Interviewer: The target is a Pseudomonas acyltransferase, with this sequence: MLQAFIVVDSCEYRLTGTPKIRKSFPKMLAGFELDTLIQRGLKVGENFSMQPDCFIDFSHCWLITIGSSVRFAPRVQLIAHDGSLRGTTGRVKIGLIKIGDNVFIGNGAIVLPGVTIGDNTVIGAGSVVTKDIPPNSVACGNPARVICATSDLANKGQTHPDAAVFDTNYTIERNISDSMKKEMIEALSNNGRIGYIHLK

The starting binder is a nanobody: EVQLVESGGGLVQAGGSLRLSCAASGFTISSNDSTWYRQAPGKEREWVAAIVENGVKIYADSVKGRFTISRDNSKNTVYLQMNSLKPEDTAVYYCNVQYDIGDFDSISYWGQGTQVTVSS

Computed backbone of the complex, before any changes:
Amino acid sequence: MLQAFIVVDSCEYRLTGTPKIRKSFPKMLAGFELDTLIQRGLKVGENFSMQPDCFIDFSHCWLITIGSSVRFAPRVQLIAHDGSLRGTTGRVKIGLIKIGDNVFIGNGAIVLPGVTIGDNTVIGAGSVVTKDIPPNSVACGNPARVICATSDLANKGQTHPDAAVFDTNYTIERNISDSMKKEMIEALSNNGRIGYIHLK
Amino acid sequence: EVQLVESGGGLVQAGGSLRLSCAASGFTISSNDSTWYRQAPGKEREWVAAIVENGVKIYADSVKGRFTISRDNSKNTVYLQMNSLKPEDTAVYYCNVQYDIGDFDSISYWGQGTQVTVSS
């Protein structure tokens, strides 16, 4: 039984010294690794990516389906159960979560039980998605509401026309130099505070 | 009691038009999101169009430019105007409303459906 909760690590302590005895409960990080979630029944399409600190309901993840080309920003949470009324009703709510293809879920968004998010949809940062979001939508807020079509977001003619544009050399992945960082700060300080990095 | 009743389906030749209605009783449609779905025999239910409580309208790519969703709050009714119909639009069309029952929950209500058949 102990092994069911652990691919434990006490190894961070093994690498750094002599950790004492200590905890008798499993390390939570092991329960959240994507491969473990898939073994527990999470369904995930191709080209899924998630940033750090996301939380997928590890104890109910067989209720969750994620499509292809889905991207999670940091701190996204998928929650397939809700125990808030357990004390008064003796029940825990559960619900299916279905995320379509080509979906982006913004930083810190929370998806609640029973929600379907349609294909080609963008969920704004900090949103709490309490009900279904149709395909081709941009939704945000708490509770999240559709504010426009995804195509409308891409085609706004009122973007920042004079904004600075940088190439991919201005990224951590390409070892951006201190002088390039100063260049970015100066360009943005002098010209509207908003710029772009052109990927590719 | 909450009820959704679809009407306006029928048989039409390709290139023709139909207007579907979804009449609601027991709640006010202007306070909720309304969606049309369709289901052809042997296929999964397909989302078609939505009008959200704030009036934003969203369409599936396959119907954009041909179908128009609208709402008449005085009649508590949602419409789907379907123009330039194609045989692949043949399906049972369902009206759906998501009704909020609190900060953390909602209920989906569905109509019984109305058949649309487009002959070539």
């Amino acid at each position: 039984m102990l092994q069911a909760f652990i691919v434990v690590d006490s190894c961070e302590y093994r690498l750094t010294g002599t950790p004492k005895i200590r905890k008798s409960f499993p390390k939570m990080l092991a329960g959240f690794e994507l491969d473990t979630l898939i073994q527990r029944g999470l369904k995930v399409g191709e080209n899924f990516s998630m940033q750090p600190d996301c939380f997928i309901d590890f104890s109910h993840c067989w209720l969750i389906t994620i499509g292809s080309s889905v991207r999670f920003a940091p701190r996204v949470q998928l929650i397939a159960h809700d125990g808030s009324l357990r004390g008064t009703t003796g029940r825990v709510k559960i619900g299916l979560i279905k995320i379509g293809d080509n979906v982006f879920i913004g930083n810190g968004a929370i998806v609640l039980p029973g929600v379907t998010i349609g294909d080609n949809t963008v969920i704004g940062a900090g949103s709490v998605v309490t009900k279904d979001i149709p395909p081709n939508s941009v939704a945000c807020g708490n509770p999240a509401r559709v504010i426009c079509a995804t195509s409308d977001l891409a085609n706004k003619g009122q973007t920042h026309p004079d904004a600075a544009v940088f190439d991919t050399n201005y990224t951590i992945e390409r070892n951006i130099s201190d002088s390039m960082k100063k260049e970015m700060i100066e360009a943005l300080s002098n010209n509207g505070r908003i710029g772009y990095i052109h990927l590719k | 009691e909450v009820q959704l009743v679809e009407s306006g389906g029928g048989l039409v030749q390709a290139g023709g038009s139909l207007r579907l209605s979804c009449a609601a009783s027991g709640f006010t449609i202007s306070s909720n999101d309304s969606t049309w779905y369709r289901q052809a025999p042997g296929k999964e239910r397909e989302w078609v169009a939505a009008i959200v409580e704030n009036g934003v309208k969203i369409y599936a790519d396959s119907v954009k430019g041909r179908f128009t969703i609208s709402r008449d709050n005085s009649k508590n009714t949602v419409y789907l105007q379907m123009n330039s119909l194609k045989p692949e639009d043949t399906a049972v069309y369902y009206c759906n409303v998501q009704y909020d029952i609190g900060d953390f929950d909602s209920i989906s209500y569905w109509g019984q459906g109305t058949q649309v058949t487009v002959s070539s």

Where does it sit?

Designer: On a patch of target strands and loops, where nonpolar L112, P134 and V146 lie among charged K93, K131, D132 and R145. Numbering is sequential along each chain, without an antibody scheme. The structures are computed, so every effect on binding is a prediction rather than a measurement.

Interviewer: What does V52->N + Q98->Y do?

Designer: Predicted affinity falls sharply. In the parent sequence, our running best, CDR2's V52 rests against target V146, while CDR3's Q98 hydrogen-bonds to the backbone of target D132. The mutant cannot be placed reliably, so there are no new contacts to explain the loss.

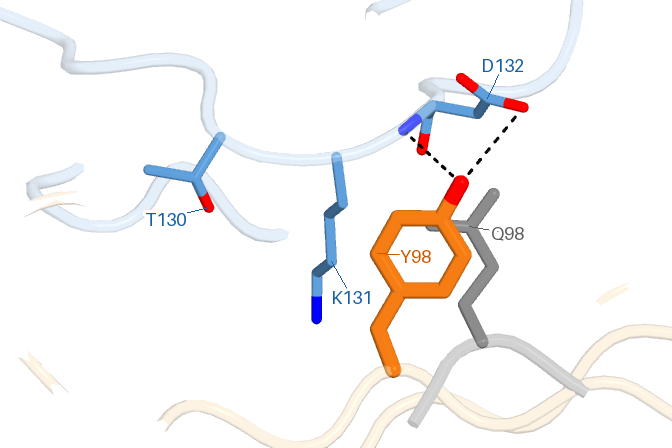
Q98->Y is shown near target T130, K131 and D132, with the old side chain gray, the new one orange and target residues blue. The close-ups each come from a single predicted structure, whose polar contacts are dashed; only those that persist from model to model count as bonds in the text.

Interviewer: And I58->L + F104->Y?

Designer: The modelled interface improves, making this the parent sequence. In CDR2, residue 58 trades target N136 and V146 for P134 and S137, keeping A149. In CDR3, Y104 retains target L112, adds V128 and T130, and hydrogen-bonds to N142, plausibly through its new hydroxyl. Framework K64 loses its hydrogen bond to target S151. Either replacement could account for the gain.

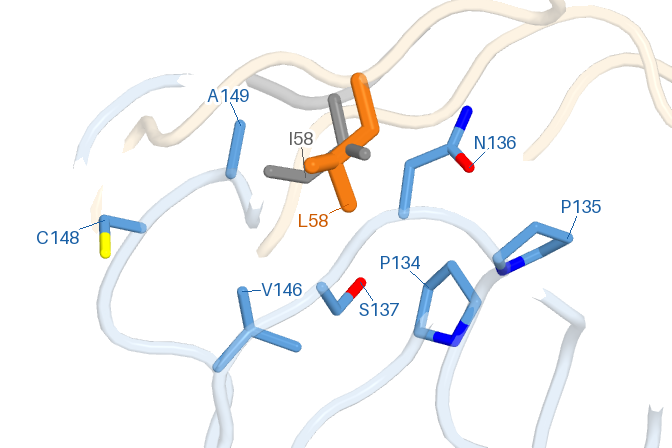
I58->L is shown beside target P134, N136, S137, V146 and A149.

Interviewer: What about N54->T + Q98->M?

Designer: Predicted affinity is essentially unchanged, so the parent sequence stays. In CDR2, threonine preserves asparagine's hydrogen bond to the target V146 backbone. M98 still lies against target D132 but gives up glutamine's hydrogen bonds to it. A new contact between binder V56 and target I147 may help compensate.

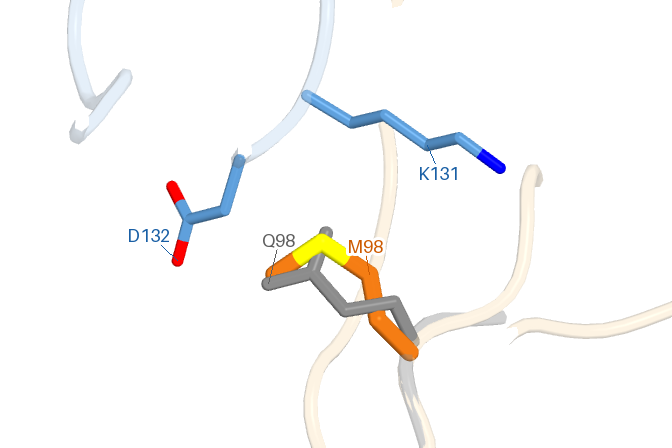
Q98->M appears with target K131 and D132.

Interviewer: How does Q98->R + D103->E fare?

Designer: It is a poorer predicted binder. R98 keeps the bond to the target D132 backbone but brings positive charge near target K131, suggesting repulsion. Binder D33 loses its salt bridge to that lysine, and binder A50 loses target P134. In CDR3, E103 turns a glancing contact into packing with target P143 and a backbone hydrogen bond to T130, apparently too little compensation.

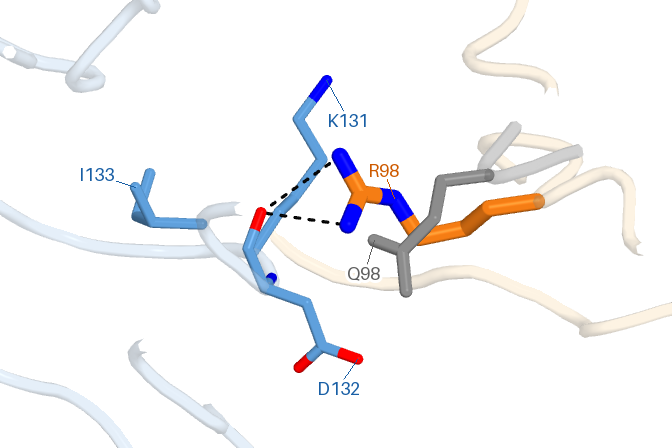
Q98->R is drawn with target K131, D132 and I133.

Interviewer: And N54->R + L58->F?

Designer: The predicted effect is negative. F58 adds target N136 and V146 to leucine's contacts, but R54 exchanges the bond to the target V146 backbone for contact with I147. Binder V56 loses target V146 and C148, and binder D33 loses its salt bridge, although CDR3 gains contact with target K131. The losses may outweigh the ring's broader reach.

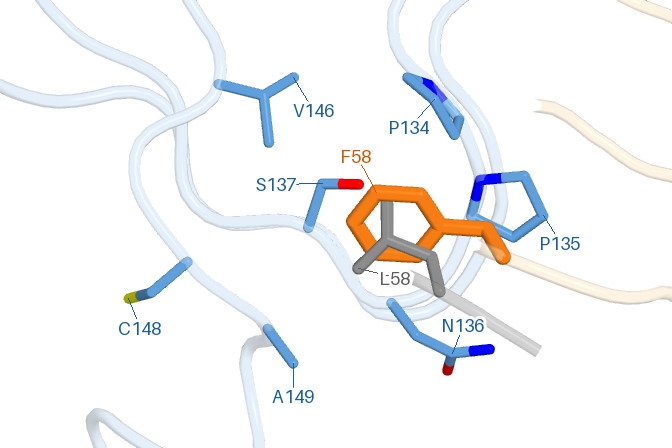
L58->F is shown among target P134, N136, S137, V146 and A149.

Interviewer: What happens with A50->L + D105->G?

Designer: The modelled interface deteriorates severely, leaving no dependable binding arrangement. CDR2's small A50 normally fits against target P134, where leucine may be too bulky. Glycine removes the CDR3 carboxylate that pairs with target K93 and could loosen the loop. These explanations cannot be separated here.

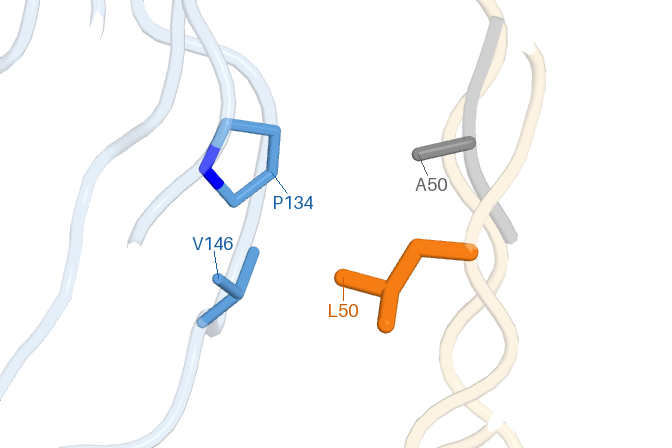
A50->L appears beside target P134 and V146.

Interviewer: And D103->N + D105->N?

Designer: The predicted effect is about neutral, and the parent sequence is retained. Residue 103 goes from grazing target T130 and P143 to having no consistent partner. N105 replaces the salt bridge to target K93 with a hydrogen bond, suggesting that a neutral polar partner can suffice.

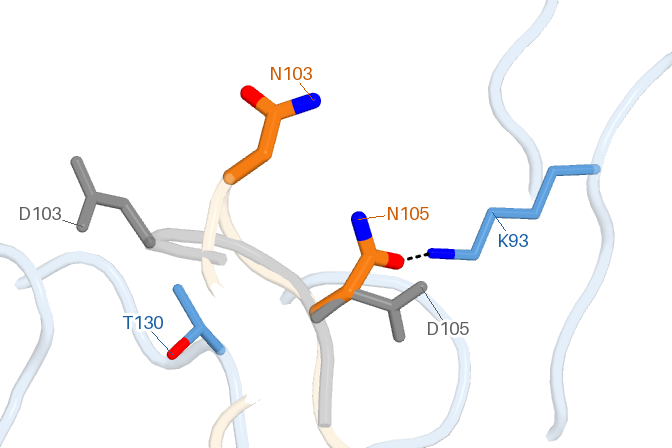
D103->N + D105->N is shown with target K93 and T130.

Interviewer: What does D33->S + N54->L give?

Designer: Predicted affinity falls. In CDR1, serine loses aspartate's salt bridge to target K131 and finds no lasting contact, though binder E53 now pairs with that lysine. L54 leans on target R145 instead of bonding to the V146 backbone. Binder Q98 also loses one hydrogen bond to target D132, so several polar losses may add up.

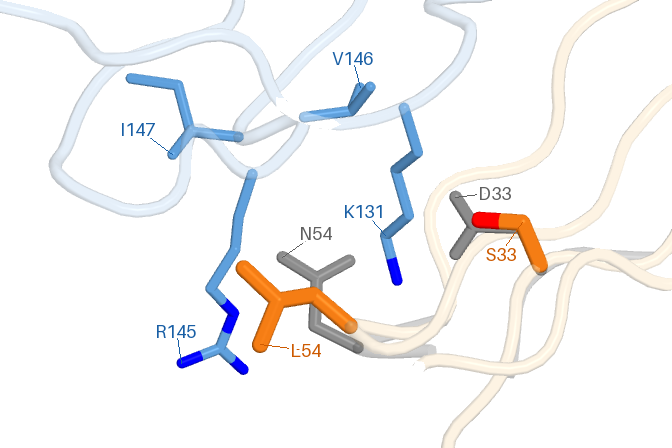
D33->S + N54->L appears with target K131, R145, V146 and I147.

Interviewer: How about E53->D + L58->I?

Designer: This mutant is a poorer predicted binder. The shorter CDR2 acid still pairs with target R145. I58 returns to target N136 and V146, leaving P134 and S137, while binder V56 shifts from target V146 to I147. That hints that leucine's shape fits better than isoleucine's, though D53 may contribute.

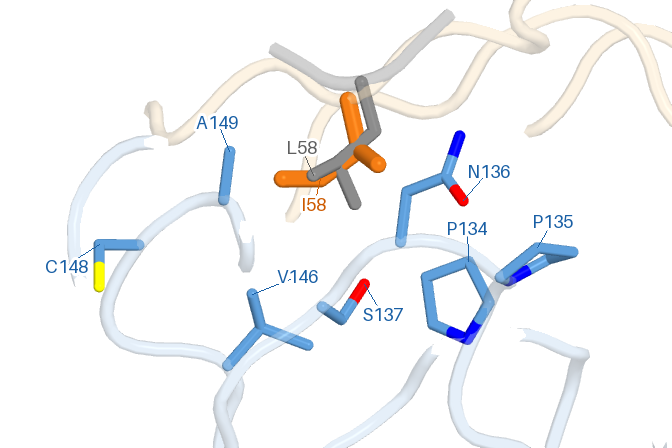
L58->I is drawn beside target P134, N136, S137, V146 and A149.

Interviewer: And V56->I + S106->V?

Designer: Predicted affinity rises, and both replacements enter the parent sequence. In CDR2, I56 keeps target V146 and exchanges C148 for I147. In CDR3, serine only brushes target T130 and K131, whereas valine settles against K131. Extra nonpolar surface may help at either position, since even lysine has a long hydrocarbon stem.

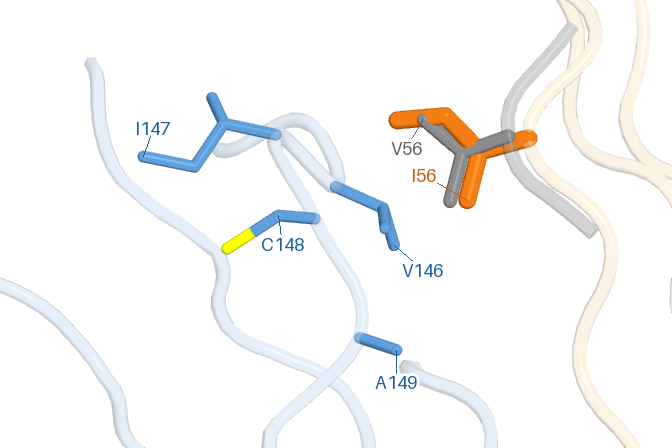
V56->I is shown with target V146, I147, C148 and A149.

Interviewer: What follows from N54->L + I56->W?

Designer: The modelled interface deteriorates. W56 leaves target V146, contacts I147, C148 and D152, and hydrogen-bonds to the I147 backbone. Meanwhile, L54 forfeits the bond to target V146, and binder D33 loses its salt bridge. A larger side chain's extra contacts need not bring a net gain.

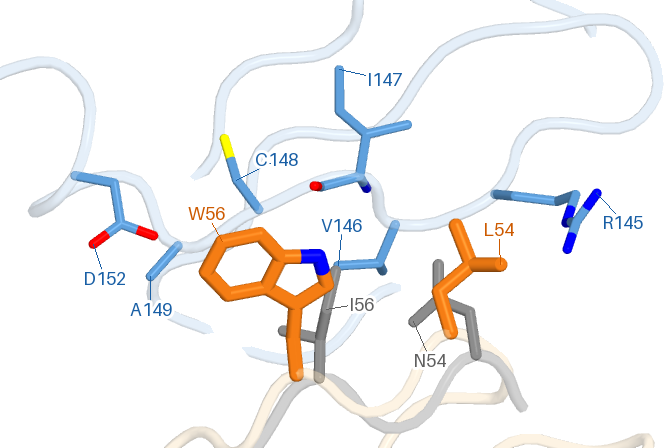
N54->L + I56->W appears near target V146, I147, C148 and D152.

Interviewer: And N54->Y + Y104->H?

Designer: The predicted effect is negative. Y54 merely skims target V146, without asparagine's hydrogen bond, and binder Y59 loses its backbone bond to target N136. H104 keeps tyrosine's partners, including the bond to target N142. The visible losses lie in CDR2, but the smaller ring at 104 could also matter.

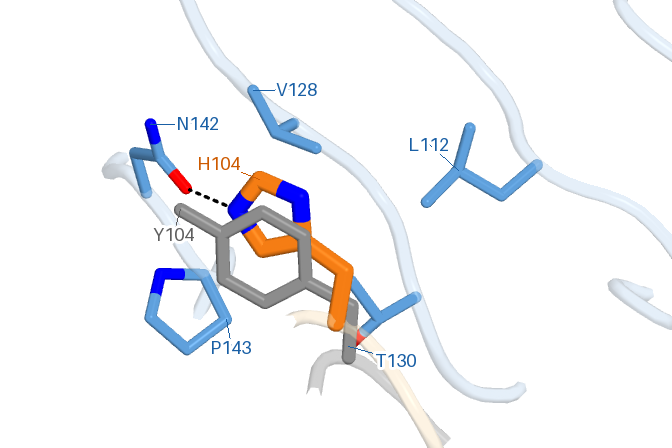
Y104->H is drawn among target L112, V128, T130 and N142.

Interviewer: What about V52->I + Q98->Y?

Designer: Predicted affinity falls steeply. I52 still meets target V146, and Y98 still touches and hydrogen-bonds to target D132, losing only the bond to its backbone. That hardly explains so large a drop, especially as the M98 mutant tolerates that loss. Both Y98 mutants fare very badly, suggesting a poor fit for the ring, but both also alter V52.

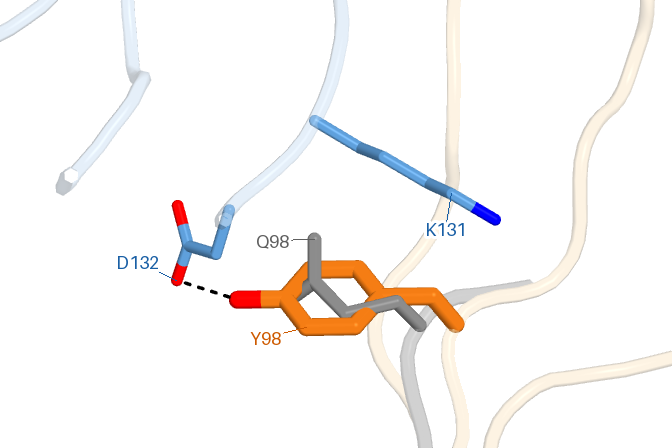
Q98->Y is shown next to target K131 and D132.

Interviewer: And N54->L + L58->F?

Designer: This is a better predicted binder and becomes the parent sequence. F58 keeps target P134, S137 and A149 and adds N136 and V146, while binder V106 gains target T130. L54 gives up its position's hydrogen bond and hardly reaches the target. Binder D33 loses its salt bridge, and binder I56 loses target V146 and I147. The ring's coverage plausibly outweighs these losses, but both replacements also occur in poorer mutants, so context seems to matter.

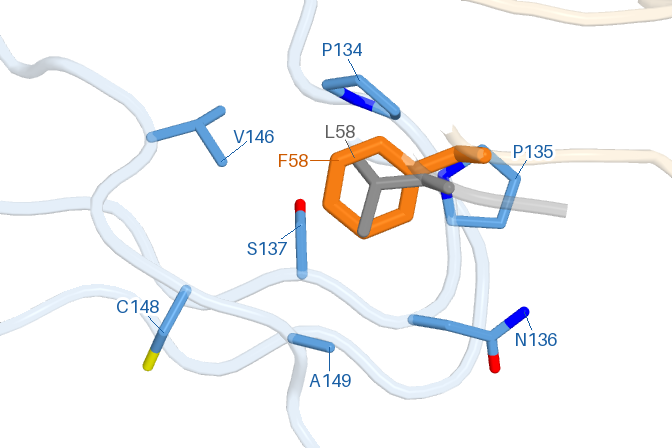
L58->F appears with target P134, N136, S137, V146 and A149.

Interviewer: What does D33->Y + Y104->L do?

Designer: The modelled interface deteriorates. Y33 lies against target D132 and P134, where aspartate only grazes D132, and binder E53 and D100 gain salt bridges to target K131. L104 keeps target T130 and gains P143, but loses L112, V128 and N142, including the hydrogen bond. Losing that aromatic anchor is a likely cause, though it is not isolated.

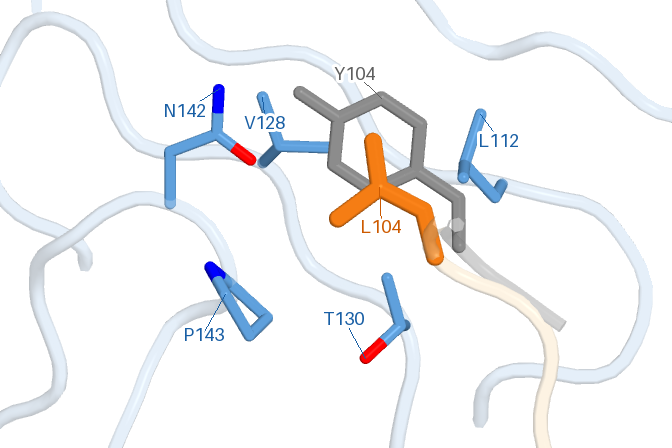
Y104->L is shown among target L112, V128, T130, N142 and P143.

Interviewer: Which design is best overall?

Designer: The one carrying N54->L + V56->I + I58->F + F104->Y + S106->V. It is a far better predicted binder than the start, with a confidently modelled interface. Its sequence is: EVQLVESGGGLVQAGGSLRLSCAASGFTISSNDSTWYRQAPGKEREWVAAIVELGIKFYADSVKGRFTISRDNSKNTVYLQMNSLKPEDTAVYYCNVQYDIGDYDVISYWGQGTQVTVSS

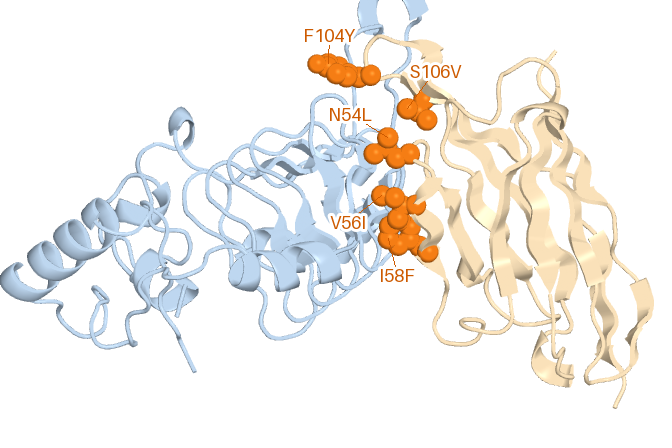
The whole final complex shows the target in pale blue and the binder in pale orange, with side chains that differ from the start as orange spheres.

Interviewer: So what does this target want from a binder?

Designer: The predictions favor two aromatic anchors: F58 across target P134, N136, S137, V146 and A149, and Y104 against target L112, V128 and T130, with a hydrogen bond to N142. Nonpolar binder residues support them: W47 on target P135, A50 on P134, V52 on V146, I56 on C148, and V106 on T130 and K131.

They also favor an acid at binder position 53 facing target R145, an acid or amide at 105 facing target K93, and a slender, uncharged residue such as glutamine at 98 against target D132. The binder's N54 hydrogen bond and D33 salt bridge appear expendable when packing elsewhere compensates.

The predictions argue against tyrosine or arginine at 98, tryptophan at 56, histidine or leucine at 104, and leucine at 50 combined with glycine at 105. Each of these preferences is inferred from paired replacements.